Researcher: The target is the flagellar assembly factor FliW from Nitratidesulfovibrio vulgaris: MARQNEIEIQTRIGRQRITLDKIIHFPRGLAGFEGRHDFTLLQLREGAPFLVLQSLDDPGLGLLVADPYSFLTDYQIRVGDPEQRLLKLENIRQVAVLVTVSIPAGQPEKTALNLTGPILINHRARIGLQVPQTDASLPPQFYLHMDDANGSTTVRRKASPPAAGEDKGDVQE

The starting design is a 74-residue minibinder: LKSPFGDFVKFLLKEYQKRGGTLEEFYEYMKDMGELFLMKPSSKKEAKEMKKELKEVLKELKEMVKEEKKRKKQ

This is the structural model for those sequences.
């Protein structure tokens, strides 16, 4: 079978081959990296909850990200009409949601998902957008190692109290 | 560190050290929480394979810790 539209890139996890349809354009970049627009997602294996969001513009720029729905039962985000237009959404099911992950030096047990800056990706349109969440009831971080006498981190938990109103653009779990 | 999971762990270690973390801290963290970075297995066979991957990575990290301590003693 002929392999077409494949390129090799240098990444934070070594040399990777990707197809061109895996390149995601971020018209506004990401917070702190607004000038970098082309990224791809690197997976350990199919279905793993952690990925690397790798810049094609800067081989040294790769962010640890996670599927928040692997860990949370009630995480809801709001996506306004302008953001939906930038993402070229025809329906909300087109959106994948990722969050960045922090592992603090000296305190790795405080590993956390950062909930207020989700990264939304329309894989069909190959467009991504980071959409800040300003809801005060949303905790900014979700600690992966908390609230279990056994210390298990594979149990999904609630992130926040029930939402105080519904906006359009809630993301599918 | 010779697998996709090993490459990912190498990335995590580099990021941790860039922020001032130590190799030994990272090894102890991965011993306790390394399964966090693997998917929940869907079968007994998959669970065994995942545990083997983690065990191999932990062995390599342990050897790296030993090597680092030897250099500091010299």
């Amino acid at each position: 079978m002929a392999r077409q539209n494949e390129i090799e890139i240098q990444t934070r996890i070594g040399r990777q081959r990707i197809t061109l349809d895996k390149i995601i354009h971020f018209p506004r970049g990401l917070a702190g990296f607004e000038g970098r627009h082309d990224f791809t997602l690197l997976q350990l294996r199919e279905g793993a909850p952690f990925l690397v969001l790798q810049s094609l513009d800067d081989p040294g720029l790769g962010l640890l990200v996670a599927d928040p729905y692997s860990f949370l039962t009630d995480y809801q985000i709001r996506v306004g009409d302008p953001e939906q237009r930038l993402l070229k959404l025809e329906n909300i099911r087109q959106v994948a949601v990722l969050v960045t992950v922090s592992i603090p030096a000296g305190q790795p047990e405080k590993t956390a998902l950062n909930l207020t800056g989700p990264i939304l990706i329309n894989h069909r349109a190959r467009i991504g957008l980071q959409v800040p969440q300003t809801d005060a009831s949303l905790p900014p971080q979700f600690y992966l190692h908390m609230d279990d006498a056994n210390g298990s981190t594979t149990v999904r938990r609630k992130a926040s109290p029930p939402a105080a109103g519904e906006d359009k653009g809630d993301v599918q779990e | 560190l010779k697998s996709p999971f090993g490459d990912f762990v190498k990335f995590l270690l580099k990021e941790y050290q860039k922020r001032g973390g130590t190799l030994e801290e990272f090894y102890e963290y991965m011993k306790d929480m390394g399964e966090l970075f693997l998917m929940k297995p869907s079968s007994k066979k998959e669970a065994k394979e995942m545990k083997k991957e983690l065990k191999e990575v932990l062995k390599e990290l342990k050897e790296m810790v030993k090597e680092e301590k030897k250099r500091k003693k010299q």

Where does it sit?

Modeller: Its first helix lies against the target's Arg12, Ile13, Val52 and Leu64 and reaches the loop from Ile103 to Pro108. Its second meets target Phe50, Phe71 and His145, and its third touches target Arg45. All structures and changes in binding here are computed, not measured.

Researcher: Does p.Leu38Met improve the binder's affinity?

Modeller: No, predicted affinity drops. Leu38, in a binder loop, only grazes target Arg45 and Pro49, yet with methionine the binder has no reliable placement. Such light contacts don't explain the loss.

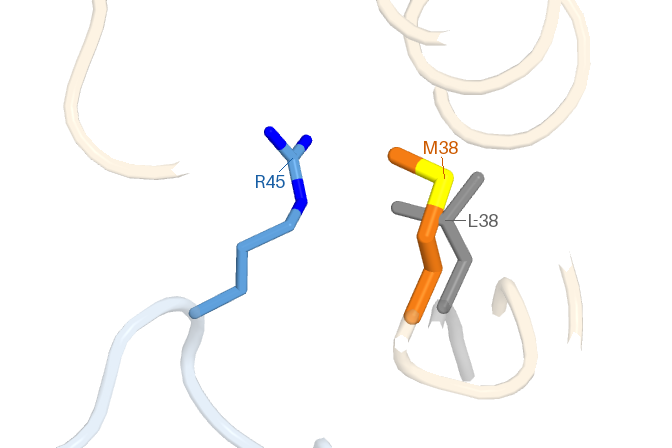
Binder p.Leu38Met near target Arg45, with the old side chain gray, the new one orange and target residues blue. These views use one predicted model apiece and draw its polar contacts as dashes; only those that persist from model to model count as bonds in the text.

Researcher: p.Asp7Gln + p.Glu15Ile + p.Met39Pro: good idea or bad?

Modeller: Neither; modelled binding holds about steady, though in a different pose. In the first helix, position 7 leaves target Ile13 and brushes Met146, while position 15 trades a salt bridge with target Arg12 for packing against Pro49 and Phe71. Binder loop position 39 moves from target Arg45 to Ala105. The starting design remains the parent sequence.

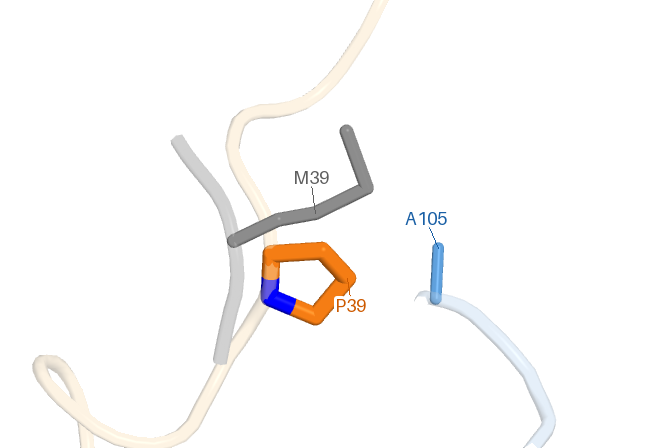
Binder p.Met39Pro near target Ala105, with the old binder laid onto the new pose.

Researcher: Tell me if p.Asp32Lys compromises binding.

Modeller: It doesn't; predicted binding is far stronger, and this becomes the parent sequence. Neither side chain at this second-helix position keeps a steady target contact, although binder Leu36 gains one with target Val155. The charge reversal may act indirectly, but the contacts don't show how.

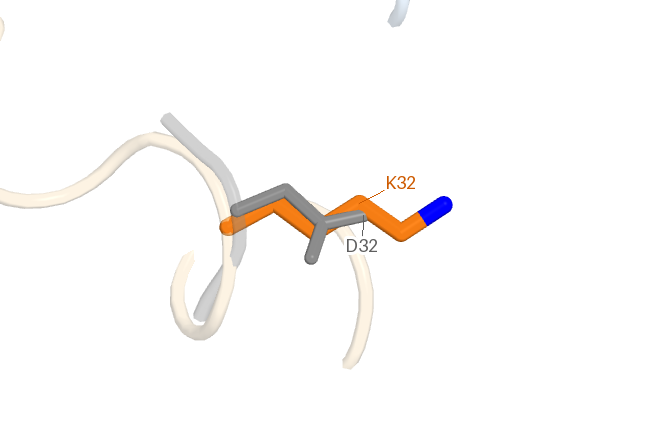
Binder p.Asp32Lys, with no target residue close enough to draw.

Researcher: Briefly: p.Pro4Glu and binding?

Modeller: It severely impairs predicted binding. Both residues only skim target Leu44, but binder Asp7 loses target Ile13 and binder Leu36 loses target Val155, while binder Lys40 gains a backbone hydrogen bond to target Ser160. Proline may help set the start of the first helix.

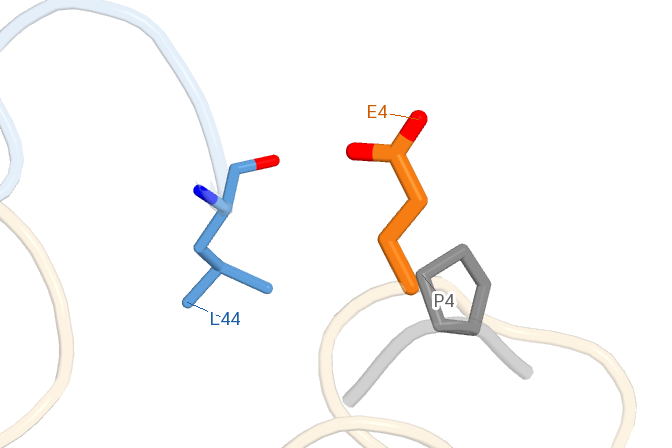
Binder p.Pro4Glu near target Leu44.

Researcher: Could p.Asp7Arg + p.Met39Pro + p.Ser42Lys improve affinity?

Modeller: Yes, computed affinity improves, and all three join the parent sequence. Binder Arg7 keeps the packing against target Ile13 and adds a hydrogen bond to its backbone, which aspartate's side chain could not donate. In the binder's loop, Pro39 meets target Gly47 as well as Arg45 and Ala48, while position 42 still has no lasting contact. This step can't apportion the credit.

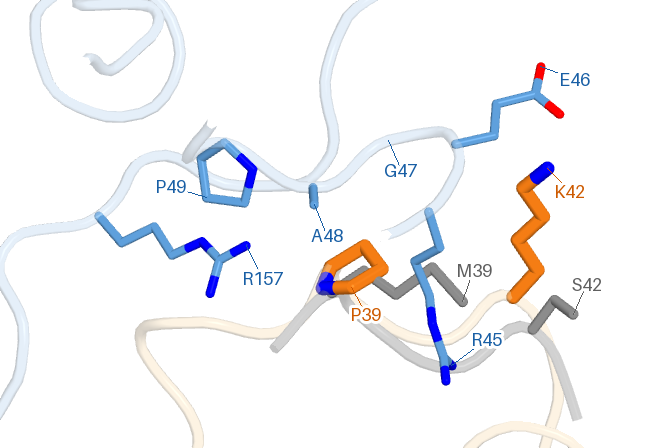
Binder p.Met39Pro + p.Ser42Lys near target Arg45 to Pro49 and Arg157.

Researcher: Is p.Phe8Asp a good or bad idea for binding?

Modeller: Bad; predicted binding drops sharply. From the first helix, Phe8 rests against target Leu44, Val52 and Leu64, and with aspartate no dependable pose emerges. That hydrophobic patch probably can't compensate a carboxylate for losing its water.

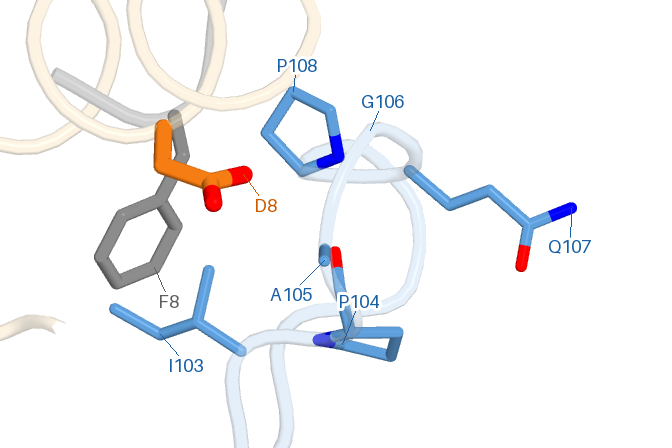
Binder p.Phe8Asp near target Ile103 to Pro108, with the old binder laid onto the new pose.

Researcher: Does p.Leu38Gln compromise binding?

Modeller: Yes, modelled binding is badly compromised. Binder Leu38 now makes a backbone hydrogen bond to target Arg157, and glutamine leaves the pose uncertain. Since methionine also fares worse, leucine's branched shape may support this loop in a way hydrophobicity alone doesn't.

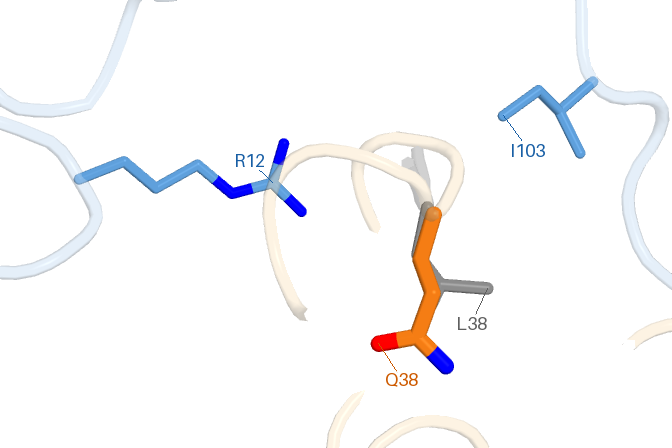
Binder p.Leu38Gln with target Arg12 and Ile103, the old binder overlaid on the new pose.

Researcher: In short, what does p.Lys18Glu + p.Tyr29Ser + p.Lys32Thr do?

Modeller: It greatly weakens predicted binding. Binder Glu18 turns a like-charge pairing with target Arg12 into a salt bridge. However, binder Tyr29 lies against target Pro108 and His145 and hydrogen-bonds to Thr111 and His145, whereas serine keeps only Pro108. Position 32 loses its faint touch on target Thr153, and binder Arg7 shifts from target Ile13 to Gln16. Losing the tyrosine is a plausible cause, but isn't isolated here.

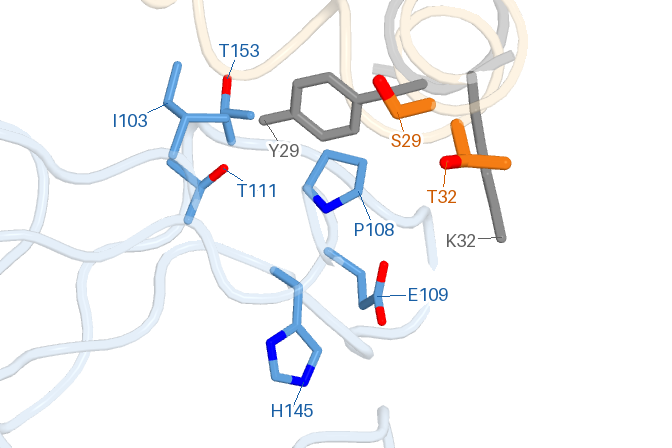
Binder p.Tyr29Ser + p.Lys32Thr near target Pro108, Thr111, His145 and Thr153.

Researcher: Would p.Phe11Gln + p.Gly20Val + p.Tyr29Asn improve affinity?

Modeller: No, expected affinity falls steeply, with no trustworthy pose. In the parent sequence, Phe11 fits against target Arg12, Ile13, Val52, Gly62 and Leu64, and the binder's loop residue Gly20 just reaches target Ala105. Replacing both Phe11 and Tyr29 with smaller amides probably removes much of the packing, though valine might also strain the loop.

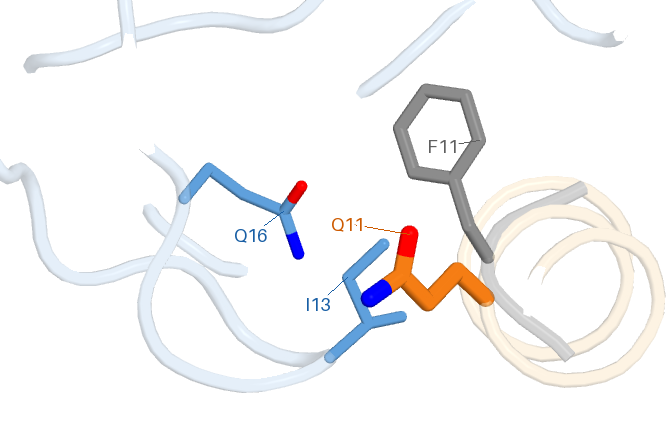
Binder p.Phe11Gln near target Ile13 and Gln16, with the old binder laid onto the new pose.

Researcher: p.Tyr16Ser: good or bad for binding?

Modeller: Bad; computed binding is far weaker. Tyr16, in the first helix, lies along target Ile103, Pro104, Ala105 and Pro108 and hydrogen-bonds to the Gly106 backbone. Serine, apparently too short for this loop, only brushes Ile103 and Ala105. Binder Tyr29 also loses target His145, and new contacts elsewhere don't compensate.

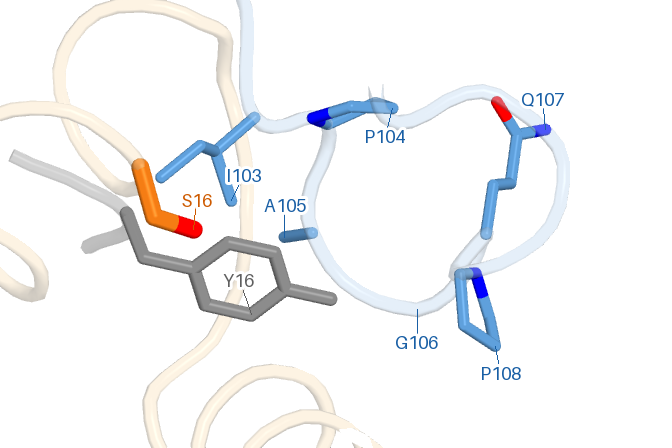
Binder p.Tyr16Ser beside target Ile103 to Pro108.

Researcher: Tell me whether p.Tyr29Gln compromises binding.

Modeller: Yes, predicted binding suffers. The pose changes, and instead of meeting target Pro108, Thr111 and His145, this second-helix position touches target Leu44 and hydrogen-bonds to its backbone. Glutamine can form hydrogen bonds too, so the original site probably needs tyrosine's ring or reach.

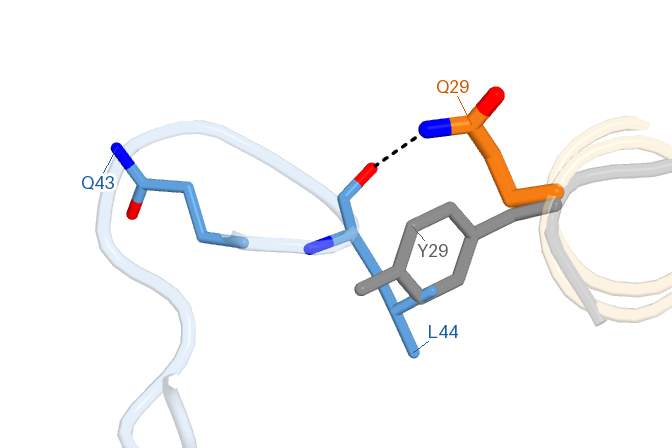
Binder p.Tyr29Gln near target Gln43 and Leu44, with the old binder laid onto the new pose.

Researcher: Briefly: p.Lys14Glu and binding?

Modeller: It improves modelled binding and enters the parent sequence. Lys14, in the first helix, hardly touches the similarly charged target Arg12. Glutamate forms a salt bridge with it, which likely explains the gain.

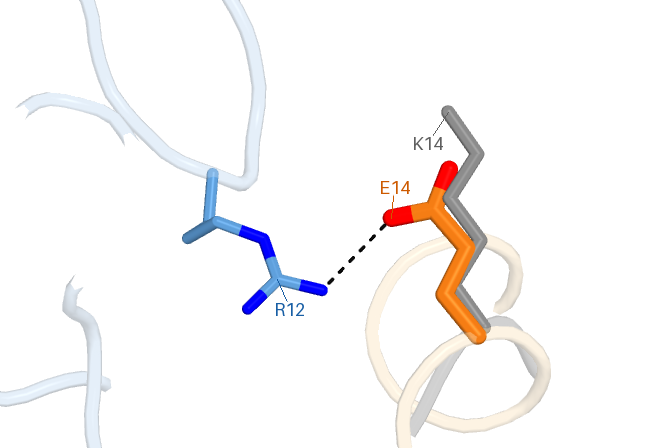
Binder p.Lys14Glu beside target Arg12.

Researcher: Does p.Met33Leu improve affinity?

Modeller: No, predicted affinity is about steady, so the parent sequence keeps methionine. Both residues reach from the second helix to target His145 and Thr153, and leucine adds Thr154 and Val155. Nearby binder residues gain contacts too, so more contacts needn't mean a better design.

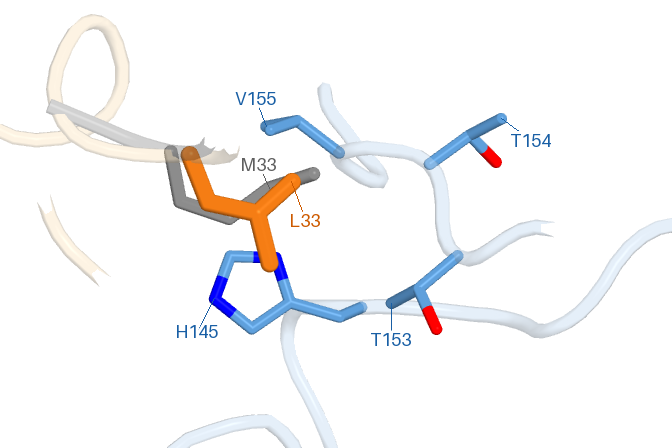
Binder p.Met33Leu near target His145 and Thr153 to Val155.

Researcher: p.Tyr16Phe: good idea or bad?

Modeller: Mildly bad; predicted binding slips slightly. Phenylalanine keeps target Ile103 and Ala105 but loses Pro104, Pro108 and the hydrogen bond to Gly106. Binder Glu25 also loses its bond to that glycine, and binder Tyr29 trades target His145 for Ile103. Set beside the serine substitution, this suggests that the ring does most of the work and the hydroxyl adds a little.

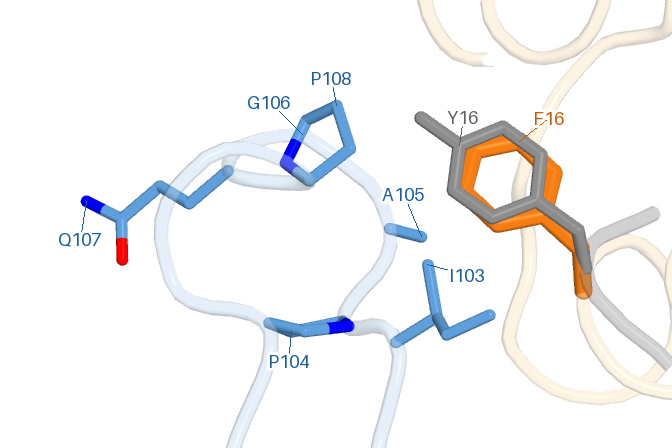
Binder p.Tyr16Phe beside target Ile103 to Pro108.

Researcher: Which design is best overall?

Modeller: The one carrying p.Asp7Arg + p.Lys14Glu + p.Asp32Lys + p.Met39Pro + p.Ser42Lys, which has a confidently modelled interface and is predicted to bind far better than the start: LKSPFGRFVKFLLEEYQKRGGTLEEFYEYMKKMGELFLPKPKSKKEAKEMKKELKEVLKELKEMVKEEKKRKKQ

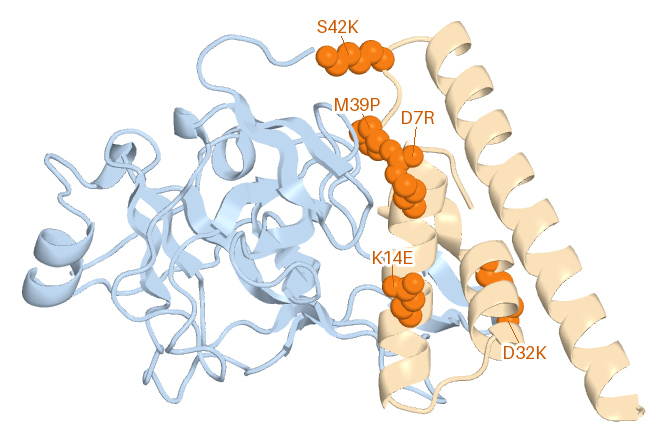
The final complex, with the target pale blue, the binder pale orange and side chains that differ from the start as orange spheres.

Researcher: What does FliW want from a binder?

Modeller: The predictions favor large hydrophobic side chains at binder positions 8 and 11 against target Val52 and Leu64, with binder Leu36 and Phe37 covering target Phe50. They favor tyrosines at 16 and 29, combining ring packing with hydrogen bonds around target Pro108, and glutamate at 14 facing target Arg12. On the binder, they also prefer lysine to aspartate at 32, and Arg7, Pro39 and Lys42 as a group. They argue against putting small or polar non-aromatic residues at the aromatic positions tested, and against replacing binder Pro4 or Leu38, whose sparse contacts understate their apparent importance.